Client: Which surface of the target does this binder cover?

Consultant: A patch of strands and adjoining loops on PaaI, a bacterial phenylacetic acid degradation protein, where charged and hydrophobic side chains mix. Every structure and binding effect we discuss is a computed estimate, still to be confirmed by experiment.

Client: The target sequence is: MTVERVRDFIMARDTFAQHLGMSLDEVREGFARATMPVDDRHRNGVGLVHGGAIFALADLAFAAAANTSGVVSLSLTASISFLNAGRKGPLAAEAREISATKRIATYEVRVLDGEGTLLALCQATAYRKSHPIPEDDEEGKATS

The starting nanobody is: EVQLVESGGGLVQAGGSLRLSCVASGILIRRSYMAWYRQPPGNERDWVATIISQYTSYADSVKGRFTVSRDNAKNTLYLQMNSLEPEDTATYYCWDFTNRIWGQGTLVTVSS

Computed backbone of the complex, before any changes:
């Protein structure tokens, strides 16, 4: 899957991200940045940014970065530490490939608020399968 | 290599206006995650404004007076400063959150 197709594919299908106003600002090989406004939809019961919204934004950036590999990639693990309370937006999550072997790629995801405060740090891994995602079969076999 | 160069600072009377520029090289500013900060004499750097994607955010002290924007063709970030007050006197810096790079700064002095 090409880098340009990664952004369009993900954003067209992720209705959860759409409901939260998330977008993918940049996607390039081994990197992605996702952004999200902060309004009442994103707040917890005490008025701070909901940890689930922070994680969802990190996960979107991770998924986009991981899918730039050109092969089927499956999420294996994600671990997030919440470092500071989130109060105002926009939020940005930047996912960056920090290490890769043939099968395993590891990403760091930083989530920042509009003042540059580091709200969360996430480490995530993806498993890379050895085969490409199949394309449409144009070999002309009759089907029905 | 990422570099950021600020310009447009100077001496201005209270109530005046200035436009600061931050020219970027080594990155494309069209989708960069950037901010303006300022450091008043003898004080810490304070956040002023952030731009990312279509979103902008402002410190309460500058809301309604300052506007951050970009020009993709010139690879330049701007800070339009109107209704300047003596408290706005500071060295102004642009910051790239993605690459964690500061510019060298441009001095703004607002006289009463």
């Amino acid at each position: 899957m090409t880098v340009e197709r990664v952004r369009d594919f993900i954003m067209a299908r992720d209705t959860f991200a759409q409901h939260l106003g998330m977008s993918l600002d940049e996607v390039r090989e081994g990197f992605a940045r996702a952004t999200m406004p902060v309004d009442d939809r994103h707040r917890n019961g005490v008025g701070l940014v909901h940890g689930g919204a922070i994680f969802a934004l990190a996960d979107l950036a991770f998924a986009a970065a991981a899918n730039t590999s050109g092969v089927v990639s499956l999420s294996l693990t994600a671990s997030i530490s919440f470092l500071n309370a989130g109060r105002k937006g926009p939020l940005a999550a930047e996912a960056r490939e920090i290490s890769a072997t043939k099968r395993i790629a590891t990403y760091e995801v930083r989530v920042l608020d509009g003042e540059g405060t580091l709200l969360a740090l996430c480490q995530a891994t993806a498993y890379r399968k050895s085969h490409p995602i199949p394309e449409d079969d144009e070999e002309g076999k009759a089907t029905s | 290599e990422v570099q950021l160069v600020e310009s447009g600072g100077g001496l201005v009377q209270a109530g005046g206006s200035l436009r600061l520029s931050c020219v970027a090289s080594g990155i494309l500013i069209r989708r960069s995650y950037m901010a303006w900060y300022r450091q008043p004499p003898g004080n810490e750097r304070d956040w002023v404004a952030t731009i990312i994607s279509q979103y902008t955010s402002y410190a309460d002290s500058v809301k309604g007076r300052f506007t951050v924007s970009r020009d993709n063709a010139k690879n330049t970030l701007y800070l339009q400063m109107n209704s300047l007050e003596p408290e706005d006197t500071a060295t102004y810096y642009c910051w790239d959150f993605t690459n964690r790079i500061w510019g060298q700064g441009t001095l703004v002095t607002v006289s009463s």

I number each chain sequentially, without an antibody scheme. The first candidate has phenylalanine in place of the binder's Tyr55 and tryptophan in place of Thr98. How does it compare?

Consultant: The reference is always the best design so far, here the start. Its Tyr55 rests on target Pro37 and Pro90. Thr98, in CDR3, packs against target Phe31 and Glu94 and hydrogen-bonds to Arg33, Glu94 and, through backbone, Arg96. The candidate scores far below the reference, with no reliable pose to show which mutation is responsible.

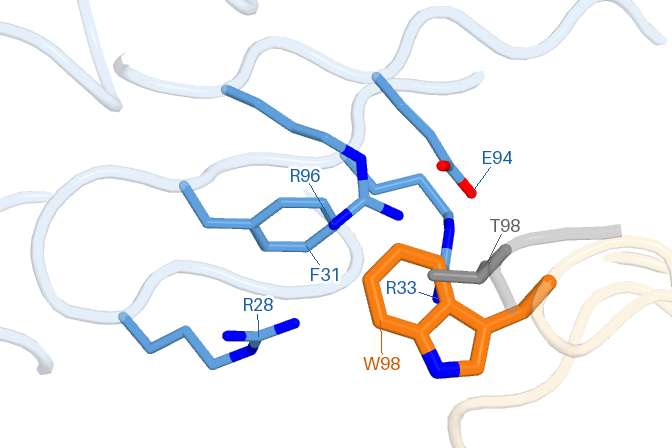
Tryptophan in place of Thr98, old side chain gray and new orange, with target Phe31, Arg33, Glu94 and Arg96 in blue. Dashes in these pictures mark polar contacts in a single prediction; only those that persist from model to model count as bonds in the text.

Client: What about tyrosine in place of Arg31, with valine in place of Thr50?

Consultant: Arg31, in CDR1, lies near target Arg7 and makes a backbone hydrogen bond to Arg33. Thr50, in CDR2, bonds to the target's Gly114 backbone. The predicted loss is large and the pose uncertain. Valine lacks threonine's hydroxyl, but either mutation could matter.

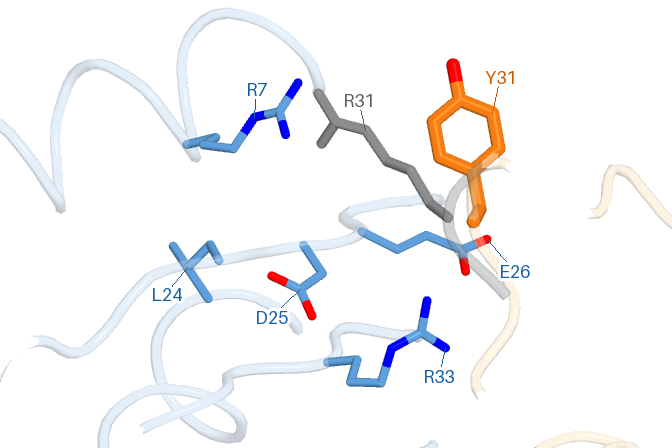
Tyrosine in place of Arg31, overlaid near target Arg7 and Arg33.

Client: And lysine in place of Thr98?

Consultant: That replaces the threonine bonded to target Arg33, Glu94 and Arg96. Predicted binding is sharply reduced, with no dependable pose. A long, positive side chain may fit poorly between two arginines.

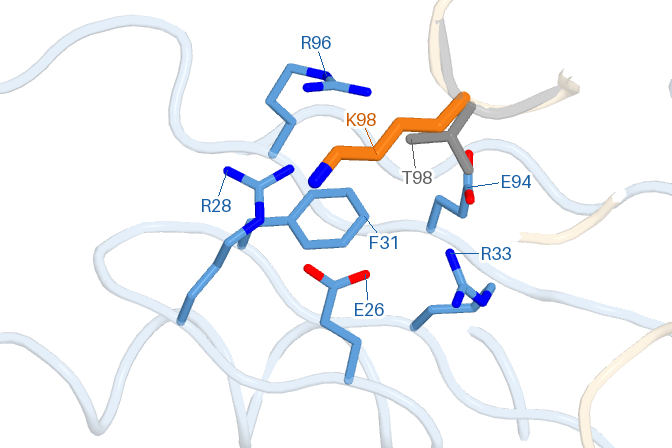
Lysine in place of Thr98, overlaid among target Arg33, Glu94 and Arg96.

Client: How does arginine in place of Ser53 do?

Consultant: This CDR2 serine hydrogen-bonds to target Asp25. The candidate is predicted to bind far worse and has no convincing placement. Despite its complementary charge, arginine may be too long here.

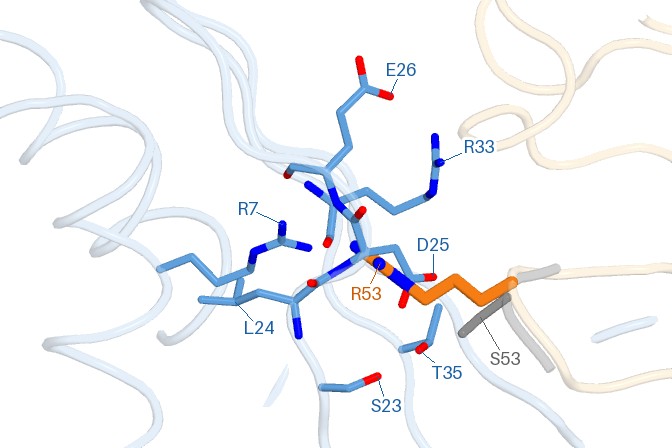
Arginine in place of Ser53, overlaid near target Asp25 and Thr35.

Client: Suppose tryptophan in place of Thr98 comes alone?

Consultant: Thr98 sits against target Phe31 and Glu94, within its hydrogen-bond network. This scores far below the reference, again without a trustworthy pose. Tryptophan alone thus suffices for a large predicted loss, probably through bulk and missing polar bonds.

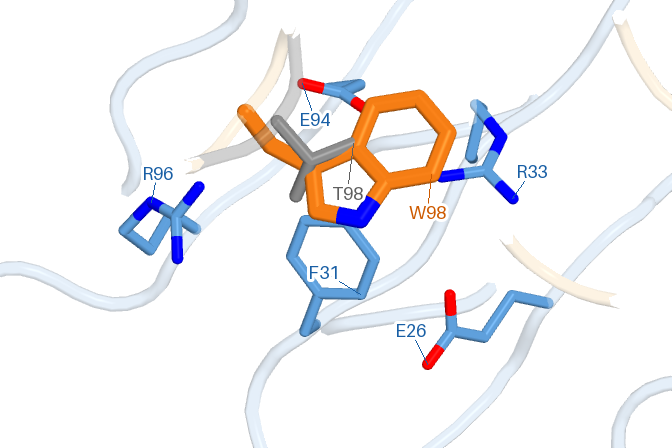
Tryptophan in place of Thr98, overlaid near target Phe31, Arg33 and Glu94.

Client: And valine in place of Thr98?

Consultant: Valine keeps threonine's shape against target Phe31 and Glu94, with a methyl for the hydroxyl. It is predicted to diminish binding greatly, leaving the pose unresolved. Since size hardly changes, the hydroxyl is probably what all three replacements lack.

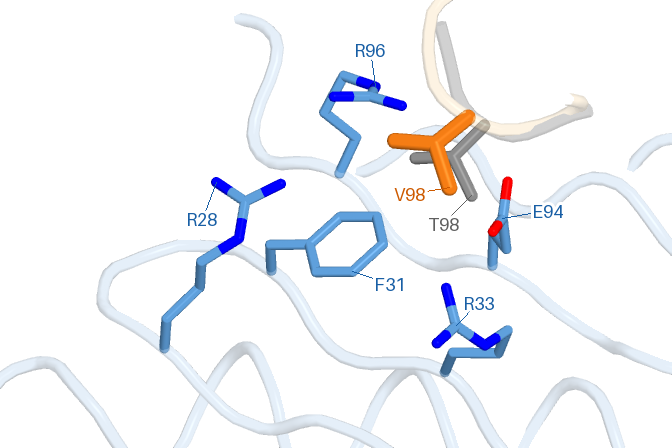
Valine in place of Thr98, overlaid near target Phe31, Arg33 and Glu94.

Client: What does threonine in place of Arg31 do?

Consultant: Arg31 has its backbone bond to target Arg33 and its positive charge near Arg7. The mutation brings a large predicted gain, and this becomes the reference. Thr31 keeps the bond, though binder Ile52 no longer packs on Arg33. Relief of charge repulsion is the likely reason.

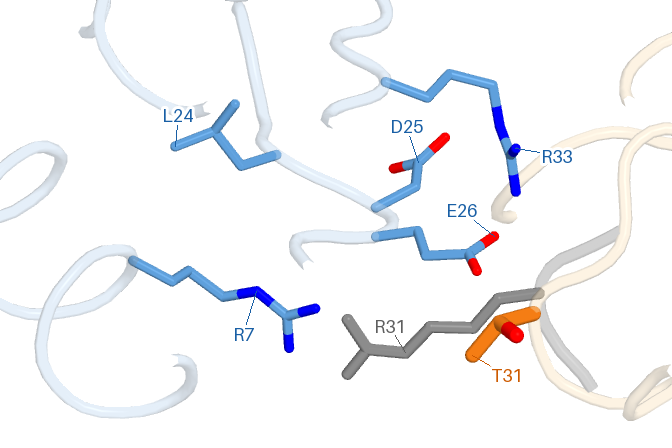
Threonine in place of Arg31, with target Arg7 and Arg33.

Client: Next, tryptophan in place of both Tyr33 and Ser53?

Consultant: The binder's Tyr33, in CDR1, lies on target Arg33, Ala92, Glu94 and Leu112 and bonds to the Asp113 backbone; Ser53 bonds to Asp25. Predicted binding is reduced. Trp33 keeps the packing and Trp53 touches target Ser23 and Asp25, but both hydrogen bonds disappear. A new salt bridge from binder Asp60 to target Lys88 apparently cannot compensate.

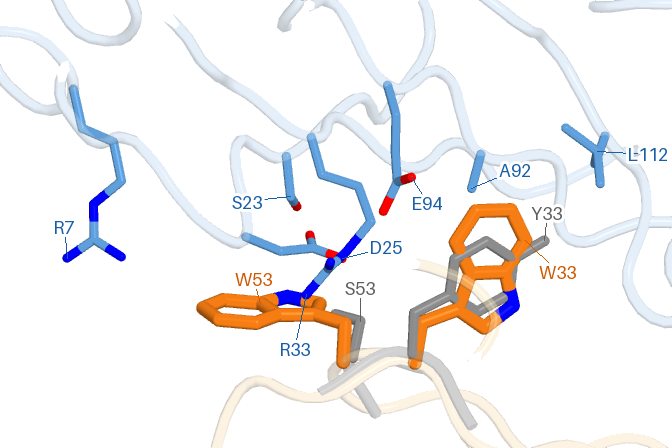
Tryptophan in place of Tyr33 and Ser53, with target Asp25, Arg33 and Leu112.

Client: What about glutamine in place of Ser53?

Consultant: That exchanges the serine bonded to target Asp25 for a longer polar residue. It scores below the reference. Glutamine touches Asp25 without hydrogen-bonding, suggesting that serine's short reach matters.

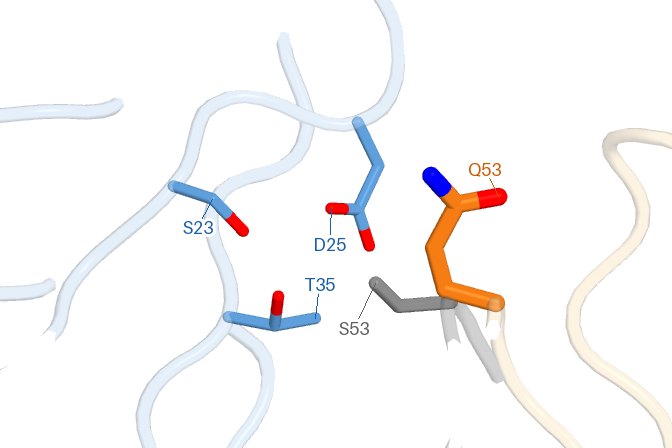
Glutamine in place of Ser53, with target Ser23, Asp25 and Thr35.

Client: And glutamine in place of Arg100?

Consultant: Arg100, in CDR3, packs against target Arg110, close to the like charges of that residue and Arg96. The candidate is predicted to bind much worse. Glutamine only grazes Arg110, so lost packing may outweigh any relief of repulsion.

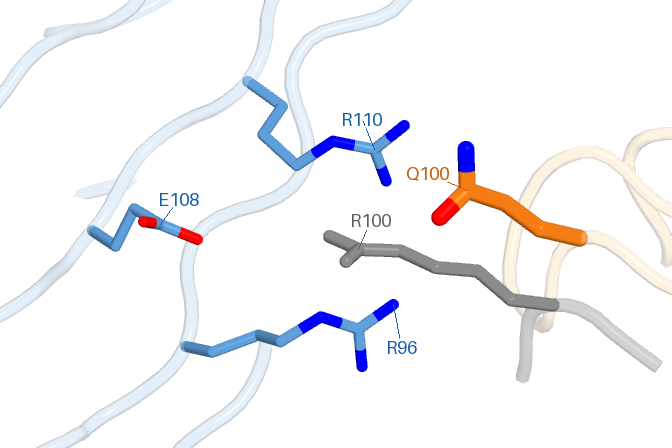
Glutamine in place of Arg100, with target Arg96, Glu108 and Arg110.

Client: How about histidine in place of Tyr33, with glycine in place of Ser53?

Consultant: Tyr33 covers the target's Ala92 and Leu112 patch, and Ser53 bonds to Asp25. A large predicted loss follows, with no credible pose. The smaller, more polar ring or the missing serine hydroxyl could each contribute.

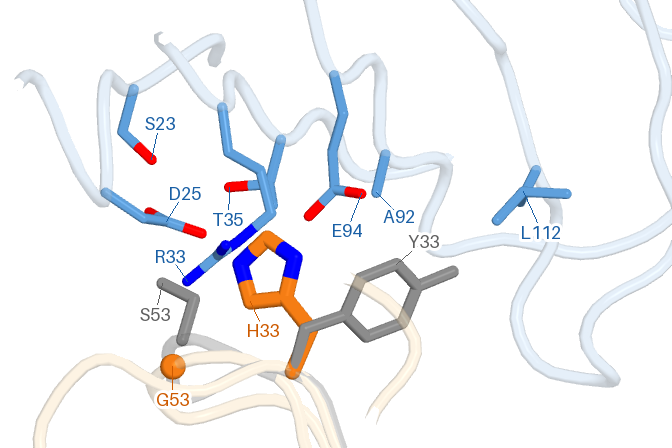
Histidine in place of Tyr33 and glycine in place of Ser53, overlaid near target Asp25, Ala92 and Leu112.

Client: And glycine in place of Ser32, with leucine in place of Ser57?

Consultant: Ser32, in CDR1, only brushes target Arg33, while Ser57, in CDR2, skims Gly89, Pro90 and Gly114. The pair is predicted to boost binding, and both mutations enter the reference. Gly32 remains peripheral, whereas Leu57 packs on target Pro90 and Gly114, and binder Trp47 loses its Gly114 contact. Added hydrophobic packing is a plausible cause, though neither mutation is isolated.

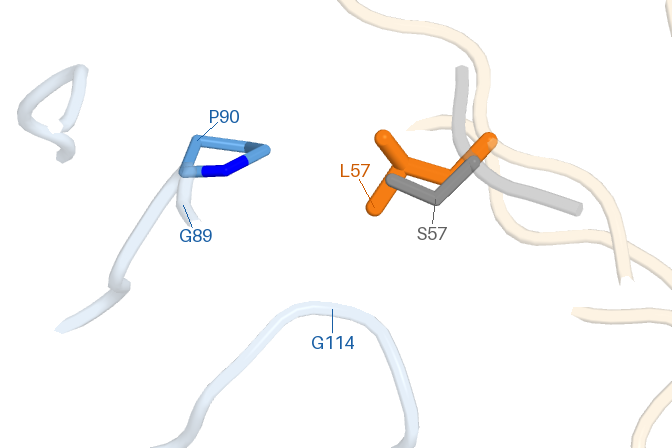
Leucine in place of Ser57, with target Gly89, Pro90 and Gly114.

Client: What happens with phenylalanine in place of Tyr33?

Consultant: This removes the hydroxyl from the residue bonded to target Asp113 and lying on Arg33, Ala92, Glu94 and Leu112. Predicted binding is improved, so the mutation is kept. Phe33 gives up Asp113 and Glu94 but retains the rest, and binder Phe97 gains contact with target Glu115. The ring seems to matter more than the hydrogen bond.

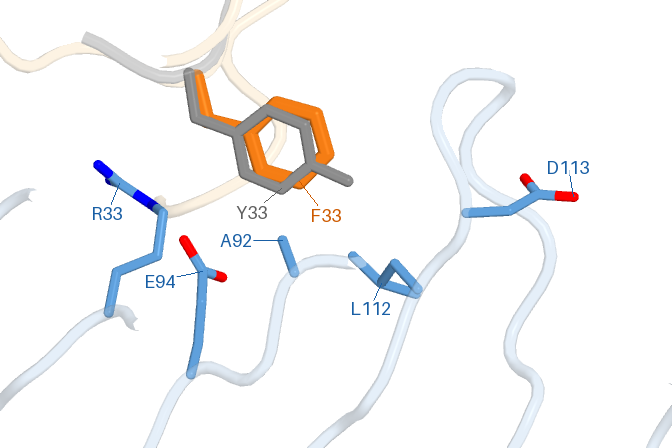
Phenylalanine in place of Tyr33, with target Arg33, Ala92, Leu112 and Asp113.

Client: And arginine in place of Gly32, with isoleucine in place of Ser53?

Consultant: Gly32 hardly reaches target Arg33; Ser53 bonds to Asp25 and now also touches Thr35. The candidate scores far below the reference. Arg32 forms a salt bridge with target Glu26 but approaches Arg28 and Arg33, while Ile53 merely leans on Asp25. Repulsion and the lost bond may both count.

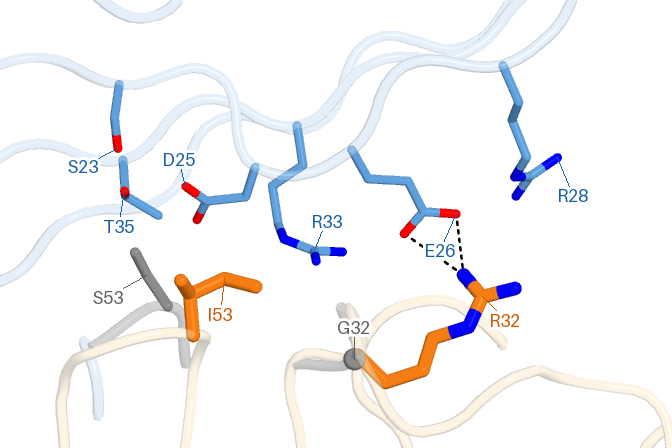
Arginine in place of Gly32 and isoleucine in place of Ser53, with target Asp25, Glu26, Arg28 and Arg33.

Client: What about glutamate in place of Leu57, with arginine in place of Phe97?

Consultant: Leu57 packs on target Pro90 and Gly114, and Phe97, in CDR3, on Glu115 and Gly116. Together they are predicted to diminish binding considerably. Glu57 keeps only Pro90, and Arg97 trades packing for hydrogen bonds to the Gly114 and Glu115 backbone. These loops probably prefer hydrophobic cover, though the two effects cannot be separated.

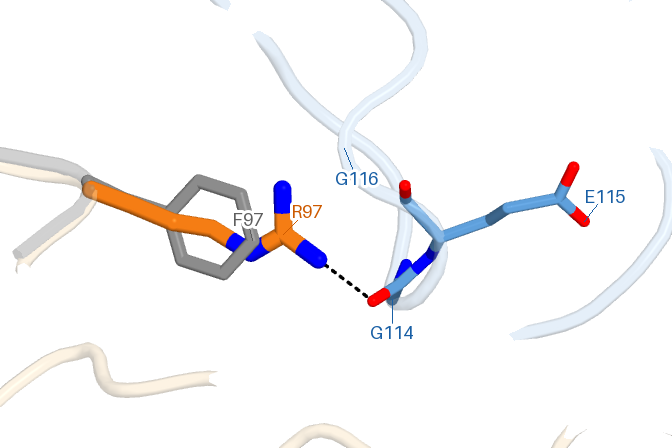
Arginine in place of Phe97, with target Gly114, Glu115 and Gly116.

Client: And tryptophan in place of Phe33?

Consultant: Phe33 rests on target Arg33, Ala92 and Leu112. The candidate is predicted to bind worse. Tryptophan keeps those contacts and adds Glu94, so the contacts alone don't explain the result.

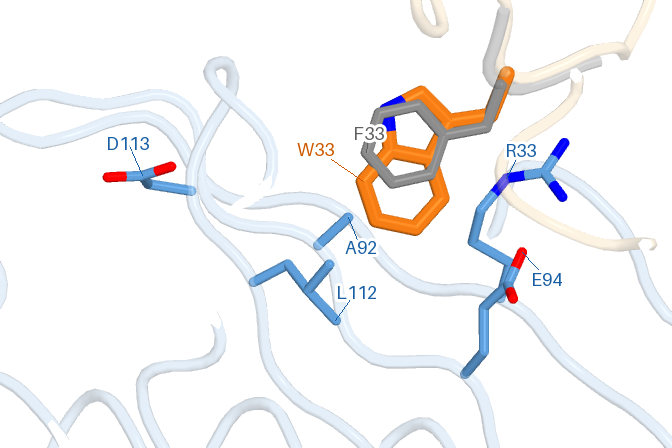
Tryptophan in place of Phe33, with target Arg33, Ala92, Glu94 and Leu112.

Client: Which design is best overall?

Consultant: The one carrying Thr31, Gly32, Phe33 and Leu57, which scores far above the start and has a confidently modelled interface.

Its sequence is: EVQLVESGGGLVQAGGSLRLSCVASGILIRTGFMAWYRQPPGNERDWVATIISQYTLYADSVKGRFTVSRDNAKNTLYLQMNSLEPEDTATYYCWDFTNRIWGQGTLVTVSS

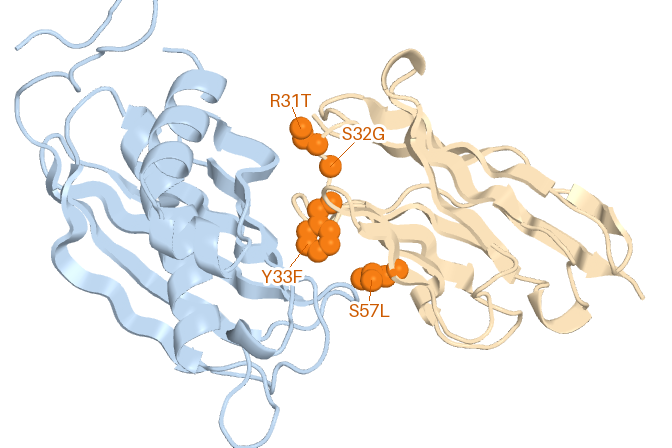
The final complex, target pale blue and binder pale orange, with side chains that differ from the start as orange spheres.

Client: So what does this target want from a binder?

Consultant: The predictions favor small hydroxyl side chains at two binder positions: Thr98 against target Arg33 and Glu94, and Ser53 against Asp25. They favor phenylalanine at binder position 33, over target Ala92 and Leu112, and a small, neutral residue at 31, near target Arg7. With less certainty, they favor hydrophobic Leu57 and Phe97 on the target's Pro90 and Gly114 to Gly116 loops, and Thr50 bonded to Gly114. They argue against bulk or a missing hydroxyl at binder positions 53 and 98, tryptophan at 33, and arginine at 31 or perhaps 32. Not every like charge should go, however: binder Arg100 is preferred to glutamine even beside target Arg110.